A patch of small and greasy side chains with charged residues along one side poses a mixed chemical problem: a binder has to cover the nonpolar surface closely while giving the charges suitable partners. This helical site, on a GNAT family N-acetyltransferase from Aeromicrobium, combines alanines, serines and leucines with two arginines and a glutamate. Every structure and change in binding described here was predicted by a computer model, not observed in an experiment.

The target sequence: MKVIRAQLAEVSEAAPLFAAYREFYGEPYDLEASASFLARRLARDESIVLIVRDGDRAVGFSQIYPAFSSTRLAPIWILNDLYVLEDARGAGAVDALLHTAATLAVDAGAVSIELATAHANLRAQAVYDRSGYQADEVFRHYEKQLP

The starting design, a 77-residue minibinder: GEEEQRELRDDLIILFVNVKLFIDQIKKNQKAIEELEGDEDAKEEIERMRKQIPEHKKGLIKTIKKIAQNPAYIALL

The predicted pose of the binder on its target:
Amino acid sequence: MKVIRAQLAEVSEAAPLFAAYREFYGEPYDLEASASFLARRLARDESIVLIVRDGDRAVGFSQIYPAFSSTRLAPIWILNDLYVLEDARGAGAVDALLHTAATLAVDAGAVSIELATAHANLRAQAVYDRSGYQADEVFRHYEKQLP
Amino acid sequence: GEEEQRELRDDLIILFVNVKLFIDQIKKNQKAIEELEGDEDAKEEIERMRKQIPEHKKGLIKTIKKIAQNPAYIALL
Repeated sequence: MKVIRAQLAEVSEAAPLFAAYREFYGEPYDLEASASFLARRLARDESIVLIVRDGDRAVGFSQIYPAFSSTRLAPIWILNDLYVLEDARGAGAVDALLHTAATLAVDAGAVSIELATAHANLRAQAVYDRSGYQADEVFRHYEKQLP
Repeated sequence: GEEEQRELRDDLIILFVNVKLFIDQIKKNQKAIEELEGDEDAKEEIERMRKQIPEHKKGLIKTIKKIAQNPAYIALL
């Protein structure tokens, strides 16, 4: 498995994966909207997109949003999206994405990578646990829907 | 202003990305059809991929028209 950091030229490769990811979470499959979103974030240096390949085939991706910790006065990375095609799971693609994300985060000076996963998603939780992530037991997440 | 000009250039970048997107999808479907042609177990998949090609070509043409009308693109000519 080989991981690359996508530039604009690789958005066409990531977009089907991102569209499938959105569909998995109940959104309509929309290839053009997915590609447009990825391209706009990349063009403004607002995201990092990783693609994992098995040979010439893109089988997974991750999308990361650089951010900051105010109390630590330091950069952090928010690993917002992680998705691997069903027929490519169990072959180390997720581990390769997580490892590359961590390596790039360290090189960028980030002091941590943060992510969230559903309470019911025990498989993802097991993956993050073995990759060195620790569940947050301190802070409650709040959300307000806006018009 | 500067933000409006940046938005126009971002829109143009996105349009070029979408051109590549549609081209890549057409090529992927054509290659997959060629590789699967004659496989009776793949008949429904081939038909689905064939129906997608005209939709991607329509998207490609629409995107090219938007590029031709984008003020940031016109300024480069």

The binder laid its first helix across the site. At one end, its E3 and D10 formed salt bridges with target R44, and D11 with target R40. In the middle, I13, I14, V17 and L21 covered a strip including the target's L8, V11, A35, A39 and A43, while N18 hydrogen-bonded to target S36. At the other end, K20 and D24 hydrogen-bonded to target S12, F22 lay against target E32, and Q25 against target L31. Each mutant was made by editing the current lead, the best binder so far, and compared with it.

The first mutant combined D10E, N18D, K20A and F22M, and scored far below the starting design. The model could not place it reliably, so no new contacts could be read. Alanine cannot make K20's side-chain hydrogen bond, and D18 would bring a negative charge near target E32, but neither cause was isolated.

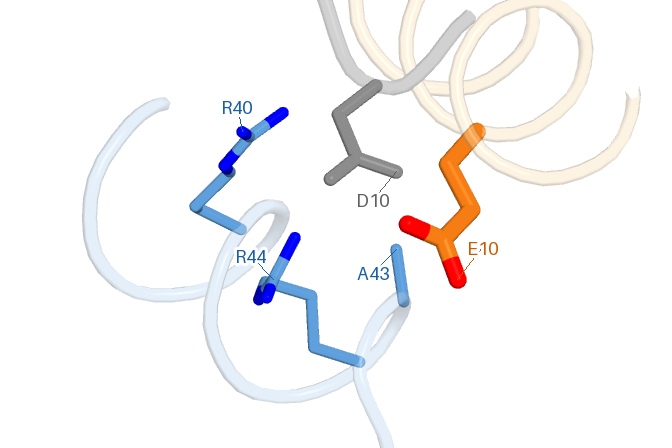
The D10E edit, with the old side chain in gray, the new one in orange, and target R40, A43 and R44 in blue. Only one of the repeated predictions is pictured each time, with dashes for its possible hydrogen bonds; the text counts only contacts that most of the models share.

With E7I, K20F and Q25F, predicted affinity fell steeply. F25 reached target P16 as well as L31, but F20 gave up the lysine's contacts with target A9 and S12, and binder D24 let go of that serine too. Losing this cluster may have outweighed the added nonpolar contact.

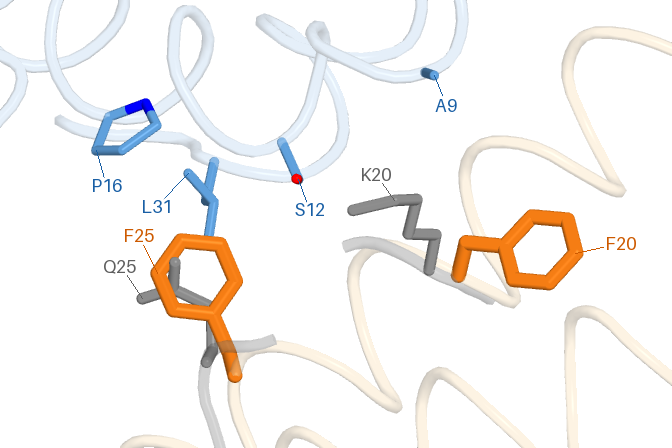
Q25F and K20F beside target A9, S12, P16 and L31.

The edits E7Y, D11A, L21Y and D24E were predicted to destabilize the complex greatly. No trustworthy bound structure emerged. D11A removed a charge that had paired with target R40, and tyrosine may have been too bulky for the space L21 filled among target S12, L31 and A35.

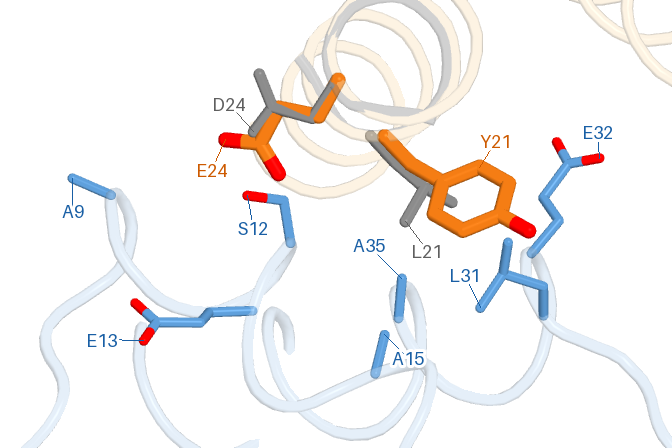
L21Y and D24E, overlaid on the earlier design's pose, with target S12, L31 and A35.

A mutant carrying I14A, N18S, L21P and F22H was far inferior by the score. Its position on the target was uncertain. Proline lacks the backbone NH that a helix needs for hydrogen bonding, so P21 could have distorted the binding helix, while A14 offered less surface to target S36 and R40.

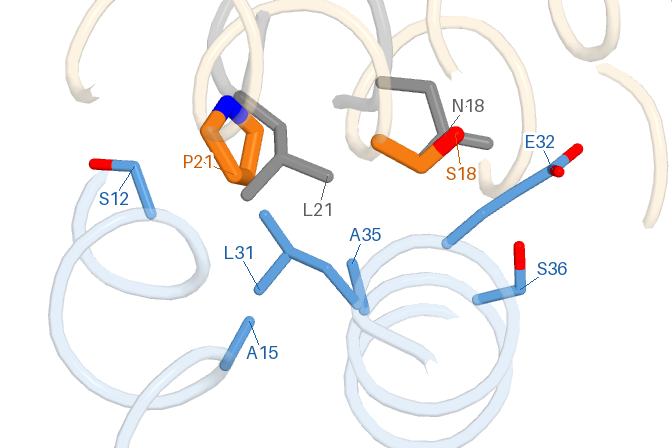
L21P and N18S near target S12, L31, A35 and S36.

Pairing D11V with K20T decreased predicted affinity sharply. Valine only grazed target R40, where aspartate had formed a salt bridge, and threonine only brushed target S12, without the lysine's reach to target A9. Binder E7 picked up a salt bridge to R40, apparently too little to make up for the losses.

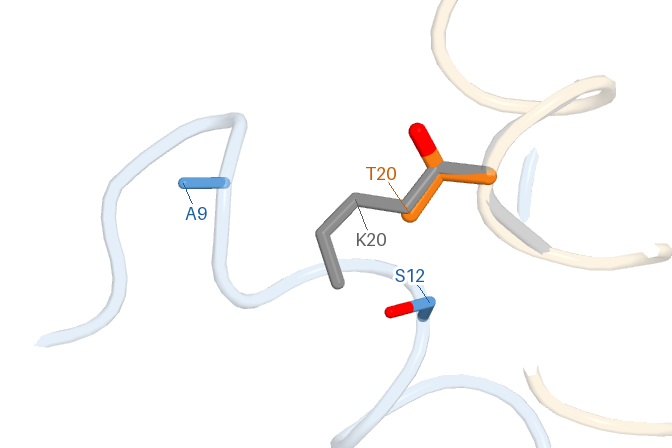
K20T alongside target A9 and S12.

Next came I13W and H56M, which together scored far below the current lead. The model found no dependable binding arrangement. H56, on the binder's second helix, had made no lasting target contact, so suspicion fell on the tryptophan, perhaps too large for I13's place against target L8 and A43.

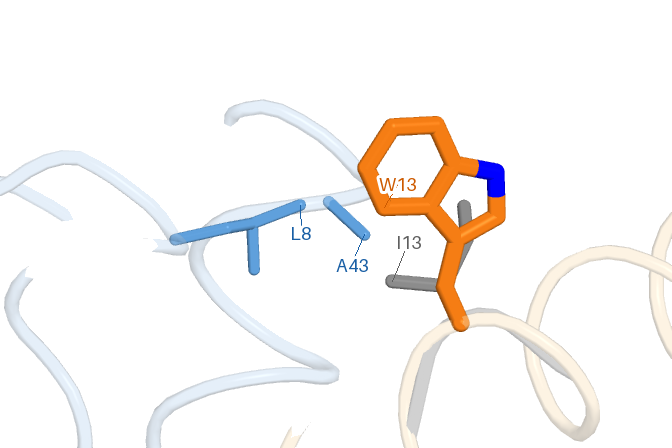
I13W with target L8 and A43.

For V17I, N18L, L21Q and D24S, predicted affinity fell a long way. Without a reliable pose, the cause could only be guessed. These edits put a polar amide in place of a well-packed leucine, removed the hydrogen bond from N18 to target S36, and added bulk against target V11.

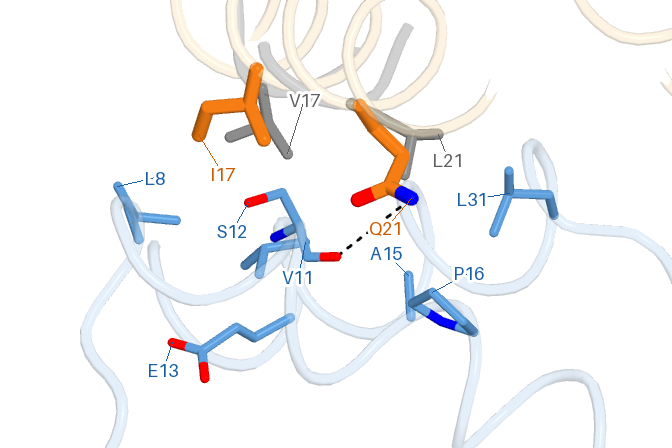
L21Q and V17I among target L8, V11, S12 and L31.

The combination of I14V and K62R was predicted to stabilize the complex. Valine, one carbon smaller, kept the contacts with target S36 and R40. On the second helix, where K62 had no stable target partner, R62 formed a salt bridge with target E32. Arginine's broad charged group pairs well with a carboxylate, making this a plausible source of the gain, though neither edit was tested alone. Both were carried forward in the current lead.

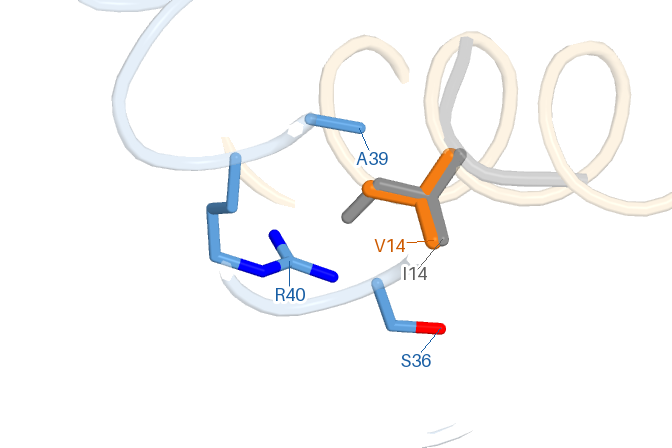
I14V against target S36, A39 and R40.

Adding D11Q and I13K made the design far inferior by the score. Neutral Q11 lost the salt bridge to target R40, and K13 kept contact with target L8 but not A43. Both edits also made the binder more positive near the target's arginines, which was probably unfavorable.

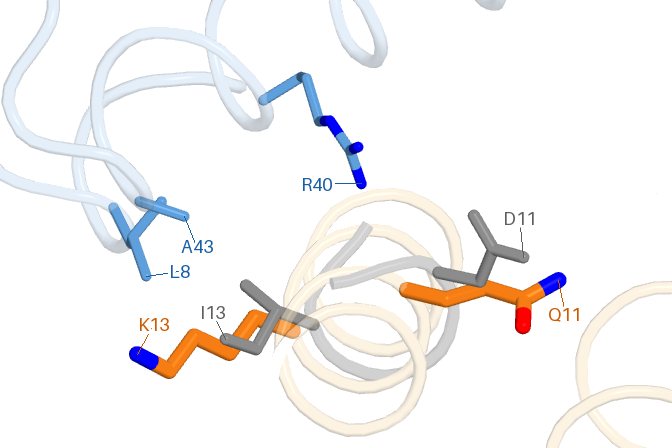
I13K and D11Q beside target L8, R40 and A43.

After E7W, D24E and Q25T, predicted affinity decreased. In the current lead, E7 formed a salt bridge with target R44, whereas tryptophan merely skimmed the arginines. E24 still hydrogen-bonded to target S12 but no longer nestled against it, and binder K20 lost its bond to that serine. T25 kept the contact with target L31, suggesting that the cost lay elsewhere.

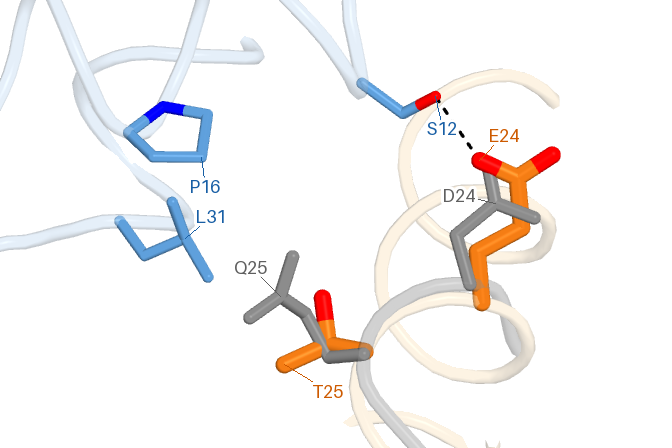
Q25T and D24E with target S12, P16 and L31.

The D11H and V14P mutant scored far below the current lead. Histidine lost the salt bridge to target R40. Proline still rested on target S36 and R40 and even reached A39, but it may have strained the helix, a cost that contacts alone would not reveal.

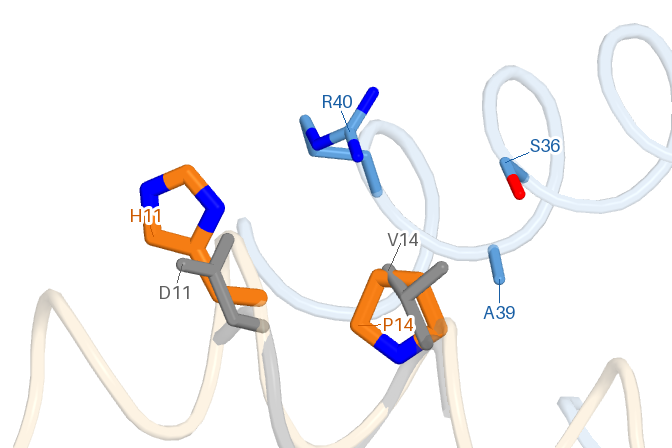
V14P and D11H near target S36, A39 and R40.

Together, K20Q and L21H were predicted to destabilize the complex severely. K20 had hydrogen-bonded to target S12 and the backbone of target A9, but the mutant could not be placed well enough to tell what survived. Histidine's polar ring was plausibly a poor substitute for leucine against target L31 and A35.

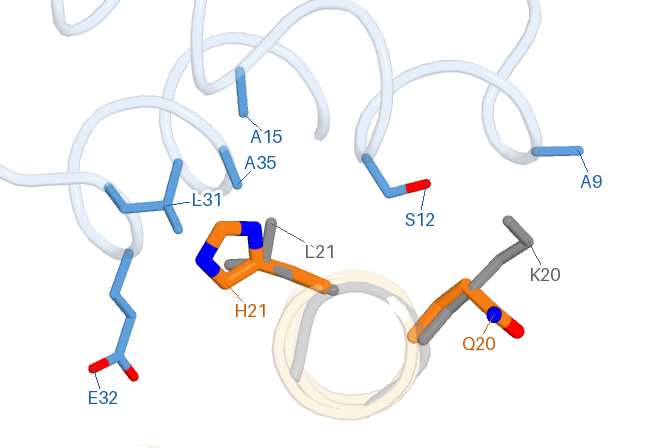
L21H and K20Q, superimposed on the earlier design's pose, with target A9, S12, L31 and A35.

With Q5E, F22W and Q25M, predicted affinity rose. W22 lay against target E32, as phenylalanine had, and M25 touched target P16 as well as L31. Flexible, nonpolar methionine may suit that patch better than glutamine, although the larger ring at position 22 could share the credit. E5 had no lasting target contact, and binder K20 traded its hydrogen bond with target S12 for packing against target A9. All three edits joined the current lead.

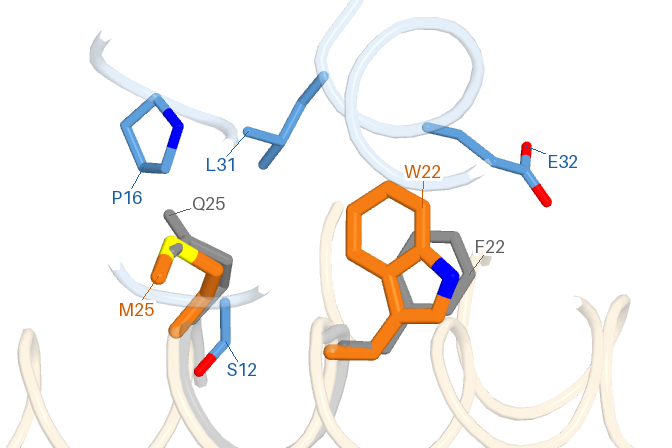
Q25M and F22W beside target S12, P16, L31 and E32.

The set R6E, V14N, K20V and D24L proved far inferior by the score. No bound arrangement was convincing. The edits inverted the local chemistry, placing a polar group where V14 had covered target A39, and hydrocarbon where K20 and D24 had made hydrogen bonds. Any benefit from removing the positive charge of R6 near target R44 was hidden.

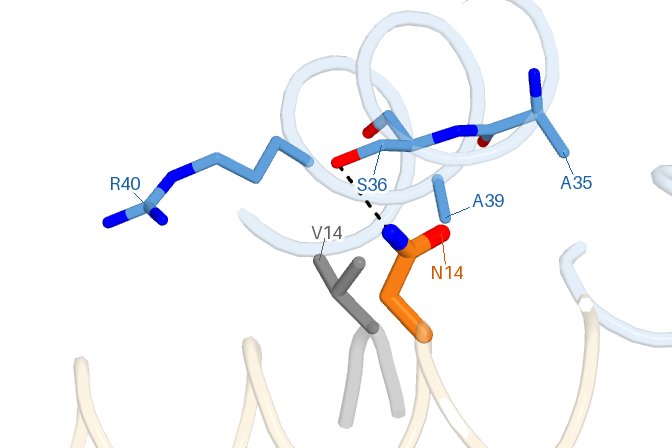
V14N among target A35, S36, A39 and R40.

Introducing D11E, L21K, R62Y and T63P made predicted affinity fall drastically. The model could not settle on a pose, and there were several possible causes: a charge in L21's largely nonpolar seat, loss of the salt bridge from R62 to target E32, and a proline in the second helix.

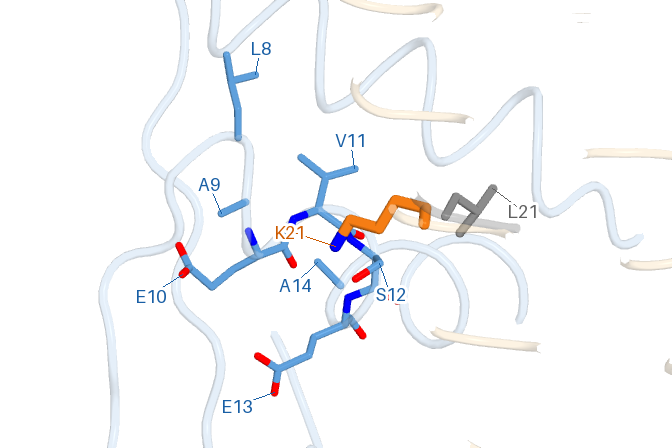
L21K, laid onto the earlier design's pose, with target residues L8 through A14.

E3A, D11E and N18H left predicted affinity about the same. H18 kept the hydrogen bond to target S36 and also leaned on target E32, bonding to its backbone. Meanwhile, E11 lost the salt bridge to target R40, A3 lost a faint contact with target R44, and packing thinned at binder D10, V14 and L21. Gains and losses may have cancelled, and the edits were not kept.

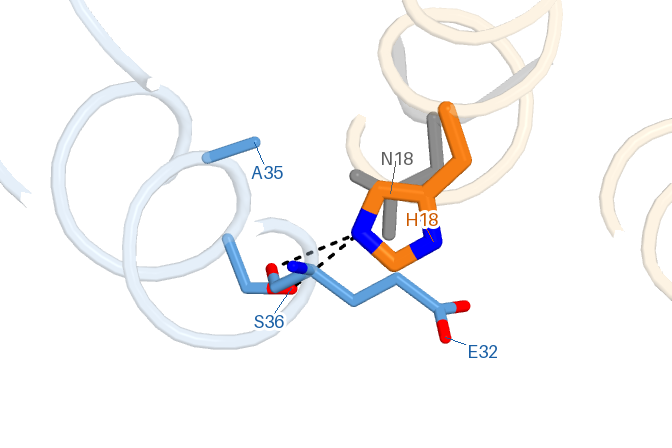
N18H with target E32, A35 and S36.

A mutant with E7D, D10Q and R62H scored below the current lead. D7 took up a salt bridge with target R44 as Q10 exchanged its own for a hydrogen bond. Nothing replaced the salt bridge from R62 to target E32, however, and binder I13 came away from target L8 and A43. Either loss could have contributed.

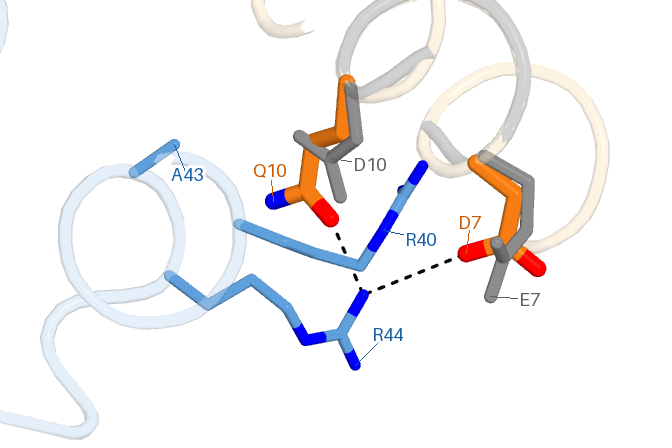
D10Q and E7D near target R40, A43 and R44.

R6W and M25Y were predicted to destabilize the complex strongly. The contacts did little to explain it: W6 replaced a like-charge encounter with packing against target R44, and Y25 touched target P16 and L31, as methionine had. The only visible loss was between binder I13 and target L8.

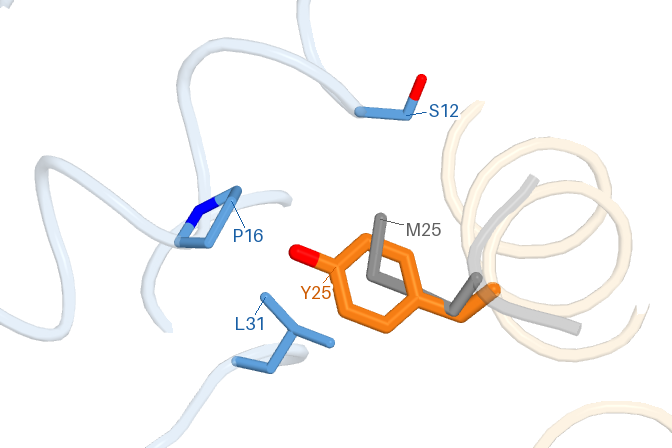
M25Y beside target S12, P16 and L31.

With the binder edits L8N, E34A, H56Y and L77Q, predicted affinity increased. Y56 lightly brushed target L31, where histidine had made no lasting contact, and the other three positions stayed clear of the target. Binder I13 again lost touch with target L8, so that loss was compatible with improvement. The contacts did not explain the gain, which might reflect effects on the binder's own fold. All four edits were kept.

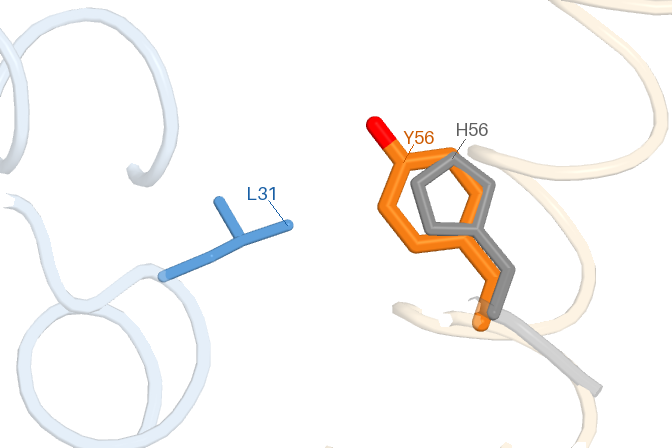
H56Y next to target L31.

That mutant was the best design overall and scored far above the start. It carried Q5E, L8N, I14V, F22W, Q25M, E34A, H56Y, K62R and L77Q, and its interface was modelled with confidence.

The final sequence: GEEEERENRDDLIVLFVNVKLWIDMIKKNQKAIAELEGDEDAKEEIERMRKQIPEYKKGLIRTIKKIAQNPAYIALQ

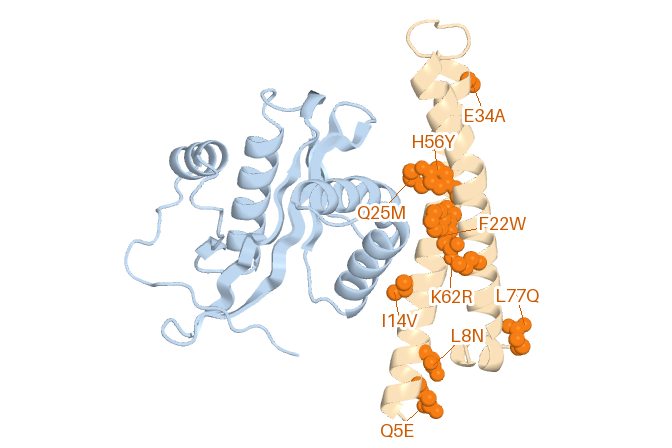
The whole final complex, with the target in pale blue, the binder in pale orange, and side chains that differ from the start as orange spheres.

For this target, the predictions favor a helix with modest aliphatic side chains at its center: I13 against target A43, V14 and V17 around target A39, and L21 among target S12, L31 and A35. Around them, they favor matched charges, with the binder's acidic E7, D10 and D11 facing target R40 and R44, and R62 reaching from the second helix to target E32. The favored hydrogen bonds run from binder N18 to target S36, K20 to the backbone of target A9, and D24 to target S12. W22 against target E32 and a flexible, nonpolar M25 over target P16 and L31 complete the interface.

The predictions disfavor helical prolines, bulky or polar replacements in the nonpolar center, and removal of acids near the arginines. Every mutant that replaced K20 or L21, or put an aromatic ring at position 25, scored far lower, whereas E11 and H18 were tolerated in one combination. Because the edits always came in groups, these preferences are inferences from patterns, and no single position's contribution was isolated.